The target is the acyl-coenzyme A thioesterase PaaI from Selenomonadaceae.

Target sequence: MKQFNQDNMKSISDYINNFYEDNPFTKHLGVDIVSIDKGNVCVSLTIKHEHTNVYGIAHGGVIMSLCDMAMGAACLSVGKKVVTLDFNINILKSIDMEDVAIVKGIIIHNGRSTVVAECEVFNKDNKLCAKARGTFFVIGRLASE

Starting minibinder: SKSPEQIDDEDYFDTLEGYFYLFHKLGNKQSAREFLDEMEAIAAKWQLEWMKEITAELKKELQ

Structure prediction before any mutation:
Amino acid sequence: MKQFNQDNMKSISDYINNFYEDNPFTKHLGVDIVSIDKGNVCVSLTIKHEHTNVYGIAHGGVIMSLCDMAMGAACLSVGKKVVTLDFNINILKSIDMEDVAIVKGIIIHNGRSTVVAECEVFNKDNKLCAKARGTFFVIGRLASE
Amino acid sequence: SKSPEQIDDEDYFDTLEGYFYLFHKLGNKQSAREFLDEMEAIAAKWQLEWMKEITAELKKELQ
């Protein structure tokens, strides 16, 4: 199996990064894309007041959105444009305001029509806060029309 | 049934196709050619017609 050079991976990473950073929803949340590698993505979000639920902790929907973004970006990193088909999450530990959600998405199964990905969410102390798995439907190839 | 090696190579082939389109769009014909060459090697290794059809189409994109 041939090793990808660093310049090619940087070009792929930059494209995916710009694709999401131009998205109004991503900008609205304030998501940072930390790293993009083949089948492996890390994103983060500092939890601010606008991300909290009625109890003052990170809204479950915010955590779910971060997981969906990380897994979708991981699909792009293996060459596939996708839409979410199915998604399940277990939120194991709350994330407080001023803490960070660090989300690590990985490809589990890279199928031609569907891709399965997982992600894990950690706080600033590297404690596992959530785990998700999603199935994604392939609608095209990276950068294709 | 397919071996794990064939499954891995088919997954990699699909990834390379996506990379081809990106680098072609960016005007990097050298990298696009290199990805296509790898795809052609995989197609030849497994003798799969669907792979050969895809690589033939991508080859037209470089001309």

Every structure and every change in binding here is a computed prediction, unconfirmed by measurement.

## Step 1: D11→H

We begin with the starting design as our reference and make the binder mutation D11→H, which scores about the same. Aspartate rests against target N110. Histidine keeps that contact, hydrogen-bonds to the N110 backbone and reaches target G111, but the extra contacts bring no clear benefit, so we keep aspartate.

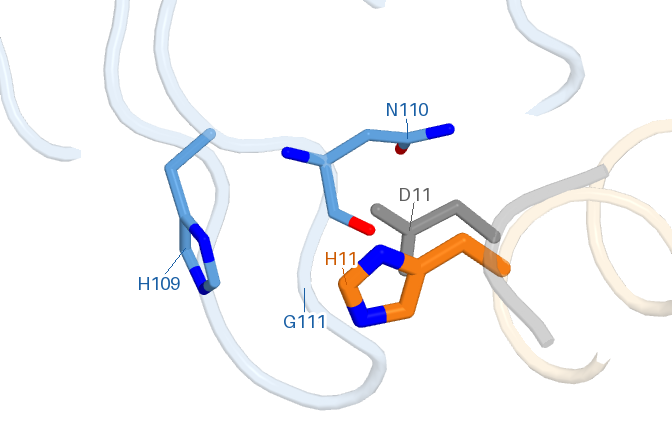
D11→H near target H109, N110 and G111, with the old side chain gray, the new one orange and the target residues blue. Here and below, any dashes link polar atoms that lie close in one sampled model; the discussion ignores those that don't recur across predictions.

## Step 2: T15→Y, G18→I, Y19→Q

With T15→Y, G18→I and Y19→Q together, predicted affinity falls sharply. In the reference, binder T15 and Y19 hydrogen-bond to the backbone of target V78 and S77, respectively, and the Y19 ring lies against target F4 and I12. The variant cannot be placed reliably on the target. Crowding or the lost ring could be responsible, but we cannot separate the mutations.

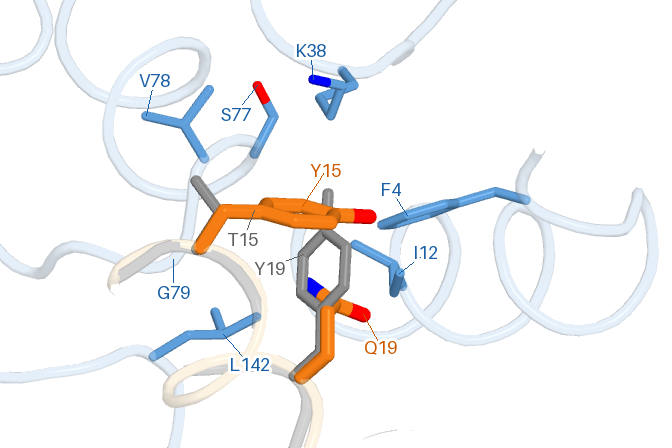
T15→Y and Y19→Q laid onto the reference pose, near target F4, I12, S77 and V78.

## Step 3: H24→L

H24→L leaves predicted affinity essentially unchanged. Neither side chain holds a lasting contact with the target, which probably explains the indifference. Binder Y12 picks up a contact with target K2, but the reference stays.

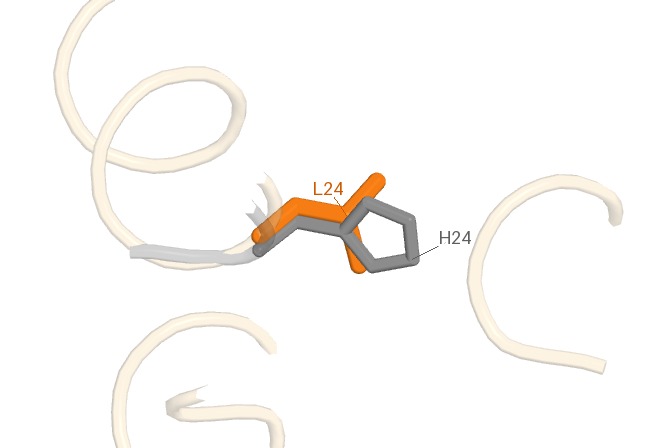
H24→L, with no target residue close enough to be drawn.

## Step 4: D11→E, G18→E, I54→R

Next come D11→E, G18→E and I54→R. This variant scores far above the reference and replaces it, carrying all three mutations forward. On the binder's first helix, G18 only grazed the target, whereas E18 settles against target G79 and R141. Binder K25 gains hydrogen bonds to target Y15 and the A143 backbone, although binder D14 loses its salt bridge to R141.

Binder E11 still touches target N110, and R54, on the third helix, brings a like charge near target R112. An acid beside the positive R141 therefore looks the likeliest help, though no variant isolates it.

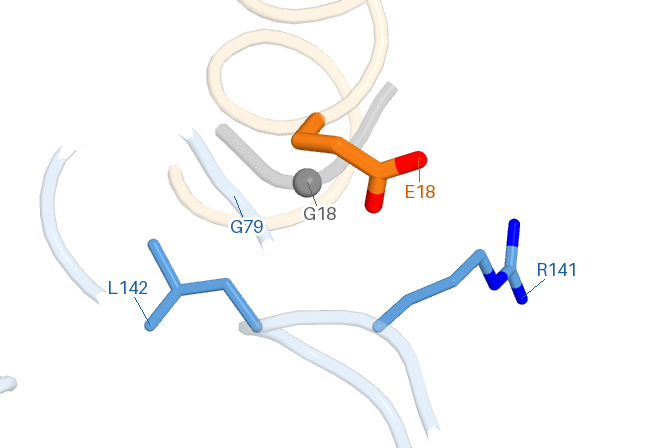
G18→E beside target G79, R141 and L142.

## Step 5: E11→D, E18→P, K25→M

The combination of E11→D, E18→P and K25→M is predicted to impair binding severely, and it yields no dependable structure of the complex. Proline may distort the first helix while removing the acid near target R141, and methionine cannot make lysine's hydrogen bonds. Either could contribute.

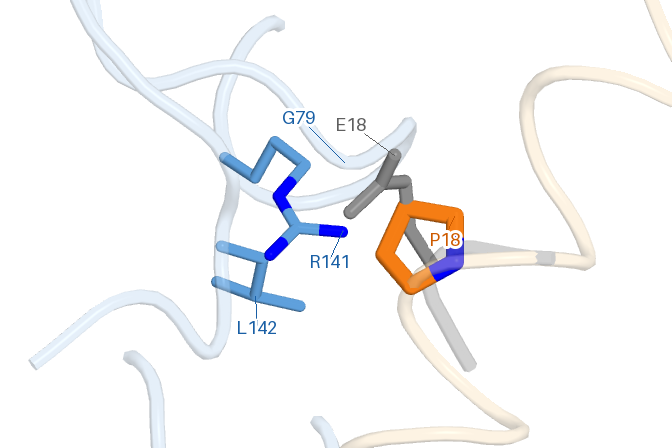
E18→P overlaid on the reference pose, with target G79, R141 and L142.

## Step 6: L22→E

L22→E alone scores far below the reference. Leucine sits against target I12, Y15 and A143, a largely nonpolar patch, and with glutamate the binder's placement becomes uncertain. The likely reason is the cost of taking a charge out of water without giving it a partner.

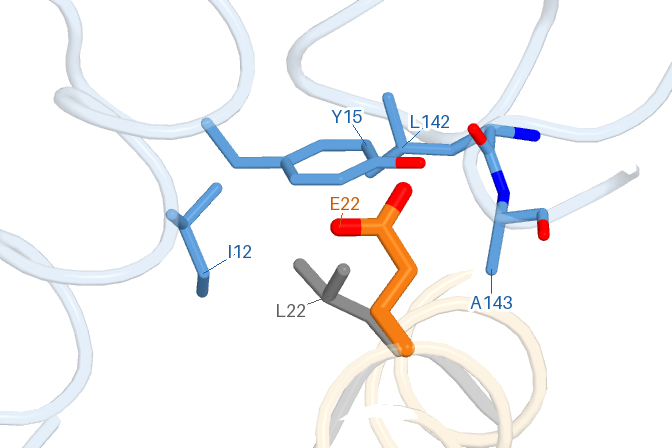
L22→E laid onto the reference pose among target I12, Y15, L142 and A143.

## Step 7: E18→M, Y19→L, F23→N

When we combine E18→M, Y19→L and F23→N, predicted affinity falls steeply. The binder gives up an acid and two rings, including F23, which covered target N8, S11 and I12. No trustworthy pose emerges, so we can only suspect that the smaller replacements cover this target helix poorly.

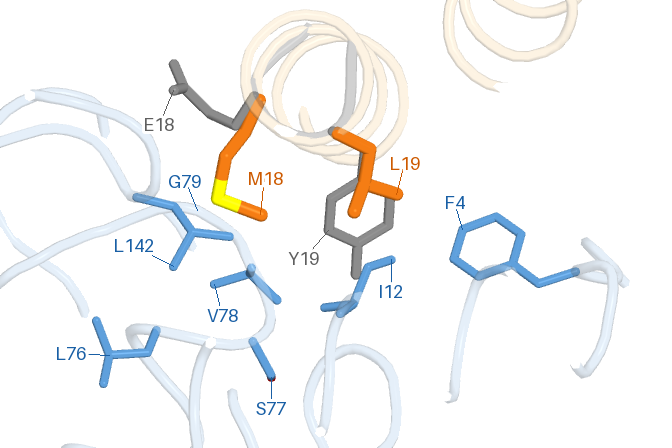
Y19→L and E18→M on the reference pose, near target F4, I12, S77 and G79.

## Step 8: Y19→F, F23→T, E34→V

Y19→F, F23→T and E34→V together score far below the reference, with no reliable binding geometry. Phenylalanine lacks the hydroxyl to bond with the backbone of target S77, and threonine offers less surface to target I12. Binder E34 only brushed target N8, so the aromatic positions are the stronger suspects.

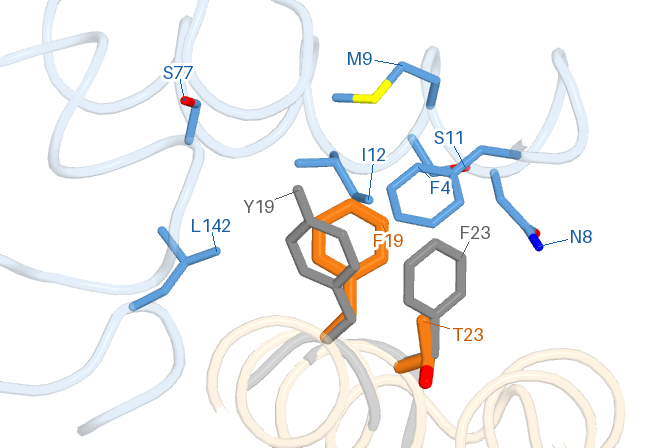
Y19→F and F23→T superimposed on the reference pose, with target F4, N8, I12 and S77.

## Step 9: L16→A, E18→P, K25→R

Now take L16→A, E18→P and K25→R, which are predicted to impair binding greatly. Alanine shortens a side chain that touched target F4, and arginine reshapes the group bonding to target Y15 and A143. As with the earlier proline variant, no convincing pose appears. That fits a disturbed helix without proving it.

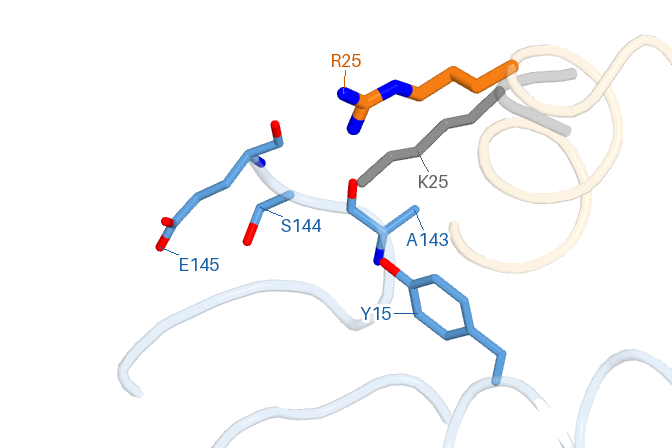
K25→R placed on the reference pose beside target Y15, A143, S144 and E145.

## Step 10: E11→A, Y19→G, K25→F

With E11→A, Y19→G and K25→F, predicted affinity falls a long way, and the complex is too uncertain to read. Glycine removes the whole tyrosine side chain and may loosen the helix, while phenylalanine cannot replace lysine's hydrogen bonds. We cannot apportion the blame.

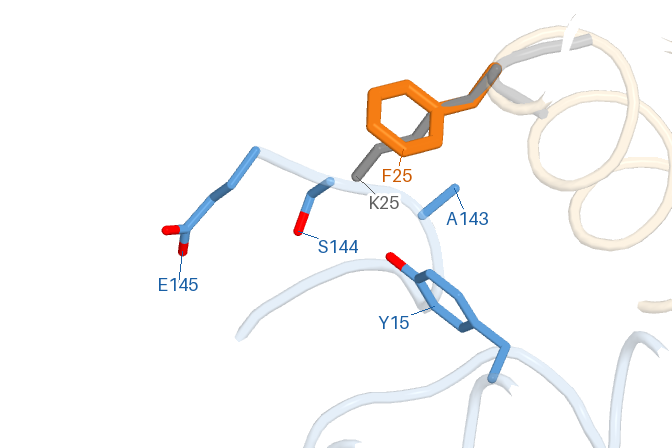
K25→F laid onto the reference pose near target Y15 and A143.

## Step 11: D9→I

D9→I scores level with the reference. Aspartate only skims target K2, and isoleucine finds no steady partner, so the position seems peripheral in this pose. Elsewhere, binder E34 gains a hydrogen bond to target N8 and binder L22 loses touch with target A143. We keep D9.

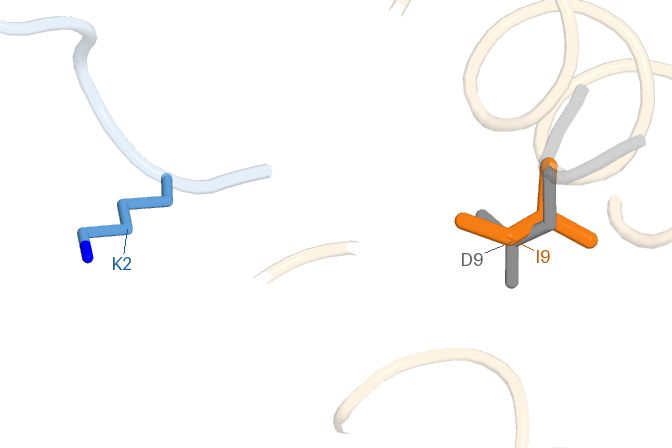
D9→I beside target K2.

## Step 12: F23→L

The single mutation F23→L is predicted to impair binding. Phenylalanine spans target N8, S11 and I12, while leucine reaches only I12. Binder K25 also loses its hydrogen bond to target Y15, and new contacts with target L142 and N8 do not compensate. Being nonpolar is apparently not enough here.

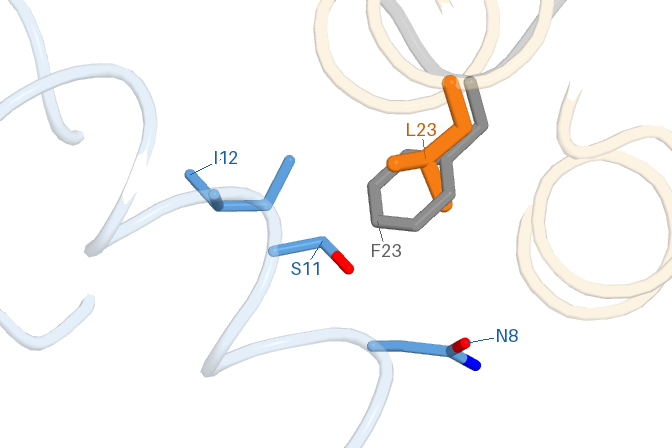
F23→L against target N8, S11 and I12.

## Step 13: D9→E, L16→M, F23→Y

D9→E, L16→M and F23→Y score far below the reference. Each is chemically conservative, yet the binder no longer has a credible placement. Tyrosine's hydroxyl may fit poorly near target N8, S11 and I12, but methionine also alters a contact with target F4, so the cause remains open.

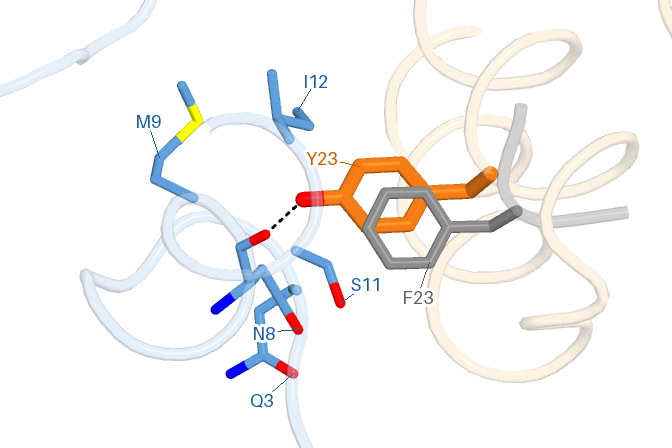
F23→Y near target N8, M9, S11 and I12.

## Step 14: Y12→K

Predicted affinity falls with Y12→K. The tyrosine lies against target K2, F4 and K38, whereas lysine scarcely reaches K38, and binder Y19 loses its own contact with F4. A ring probably suits this spot better than a positive charge near two target lysines.

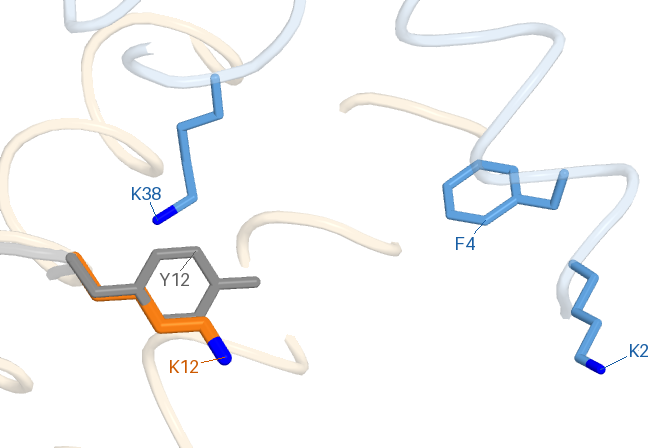
Y12→K with target K2, F4 and K38.

## Step 15: Y21→R

Y21→R is predicted to improve binding, and the variant becomes the reference. The local contact does not explain this: tyrosine leaned on target R141, and arginine puts a like charge beside it.

However, the pose shifts. Binder E18 now touches target L142 and hydrogen-bonds to its backbone, and binder Y19 meets target Y15. These gains may outweigh the losses, which include the salt bridge from binder D14 to target K80.

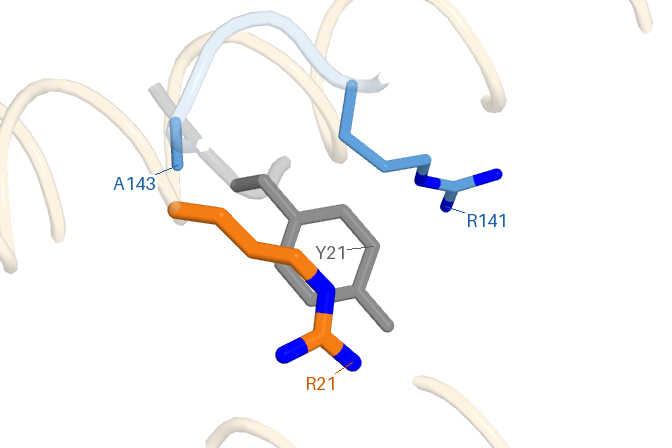
Y21→R near target R141 and A143.

## Step 16: F23→V

F23→V scores far below the new reference. In the shifted pose, phenylalanine rests on target Y15; with valine, no pose can be trusted. Valine is shorter and less suited to a helix, and together with the leucine result this suggests that the ring's reach matters.

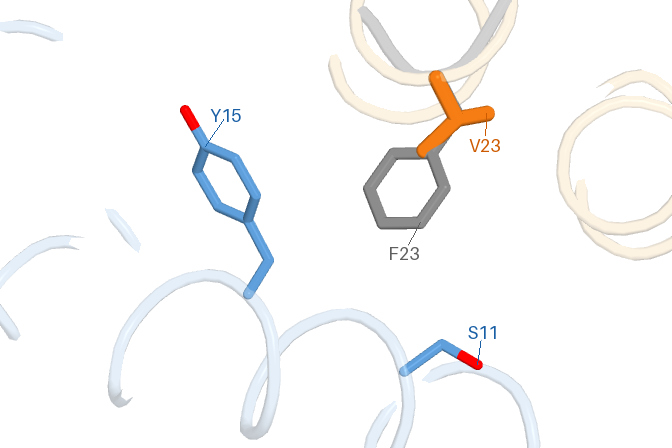
F23→V overlaid on the reference pose beside target S11 and Y15.

## What this target wants

The best design comes from step 15. It carries D11→E, G18→E, Y21→R and I54→R, scores far above the start and has a confidently predicted interface.

Final sequence: SKSPEQIDDEEYFDTLEEYFRLFHKLGNKQSAREFLDEMEAIAAKWQLEWMKERTAELKKELQ

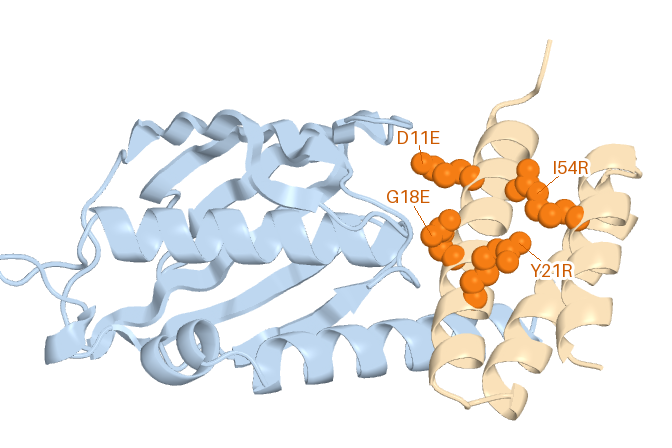
The whole final complex, with the target pale blue, the binder pale orange and side chains that differ from the start as orange spheres.

The predictions favor a first helix that presents Y19, L22 and F23 to the nonpolar surface of target I12, Y15 and L142. Single mutations support phenylalanine at binder position 23, leucine over an acid at 22 and tyrosine over lysine at 12. The case for Y19 rests on its contacts and on combined mutations.

Around that core, they favor polar side chains that bond to the target's backbone: binder T15 to V78, E18 to L142, Y19 to L76 and K25 to A143. E18 also forms a salt bridge with target R141. Arginine is preferred to tyrosine at binder position 21, perhaps through the shifted pose. On the binder's second helix, F35 covers target N8, S11 and I12, while E34 and E38 hydrogen-bond to N8.

The predictions argue against charge in the nonpolar core and smaller side chains at position 23. Less directly, they also disfavor giving up Y19 or placing proline in the middle of the binding helix.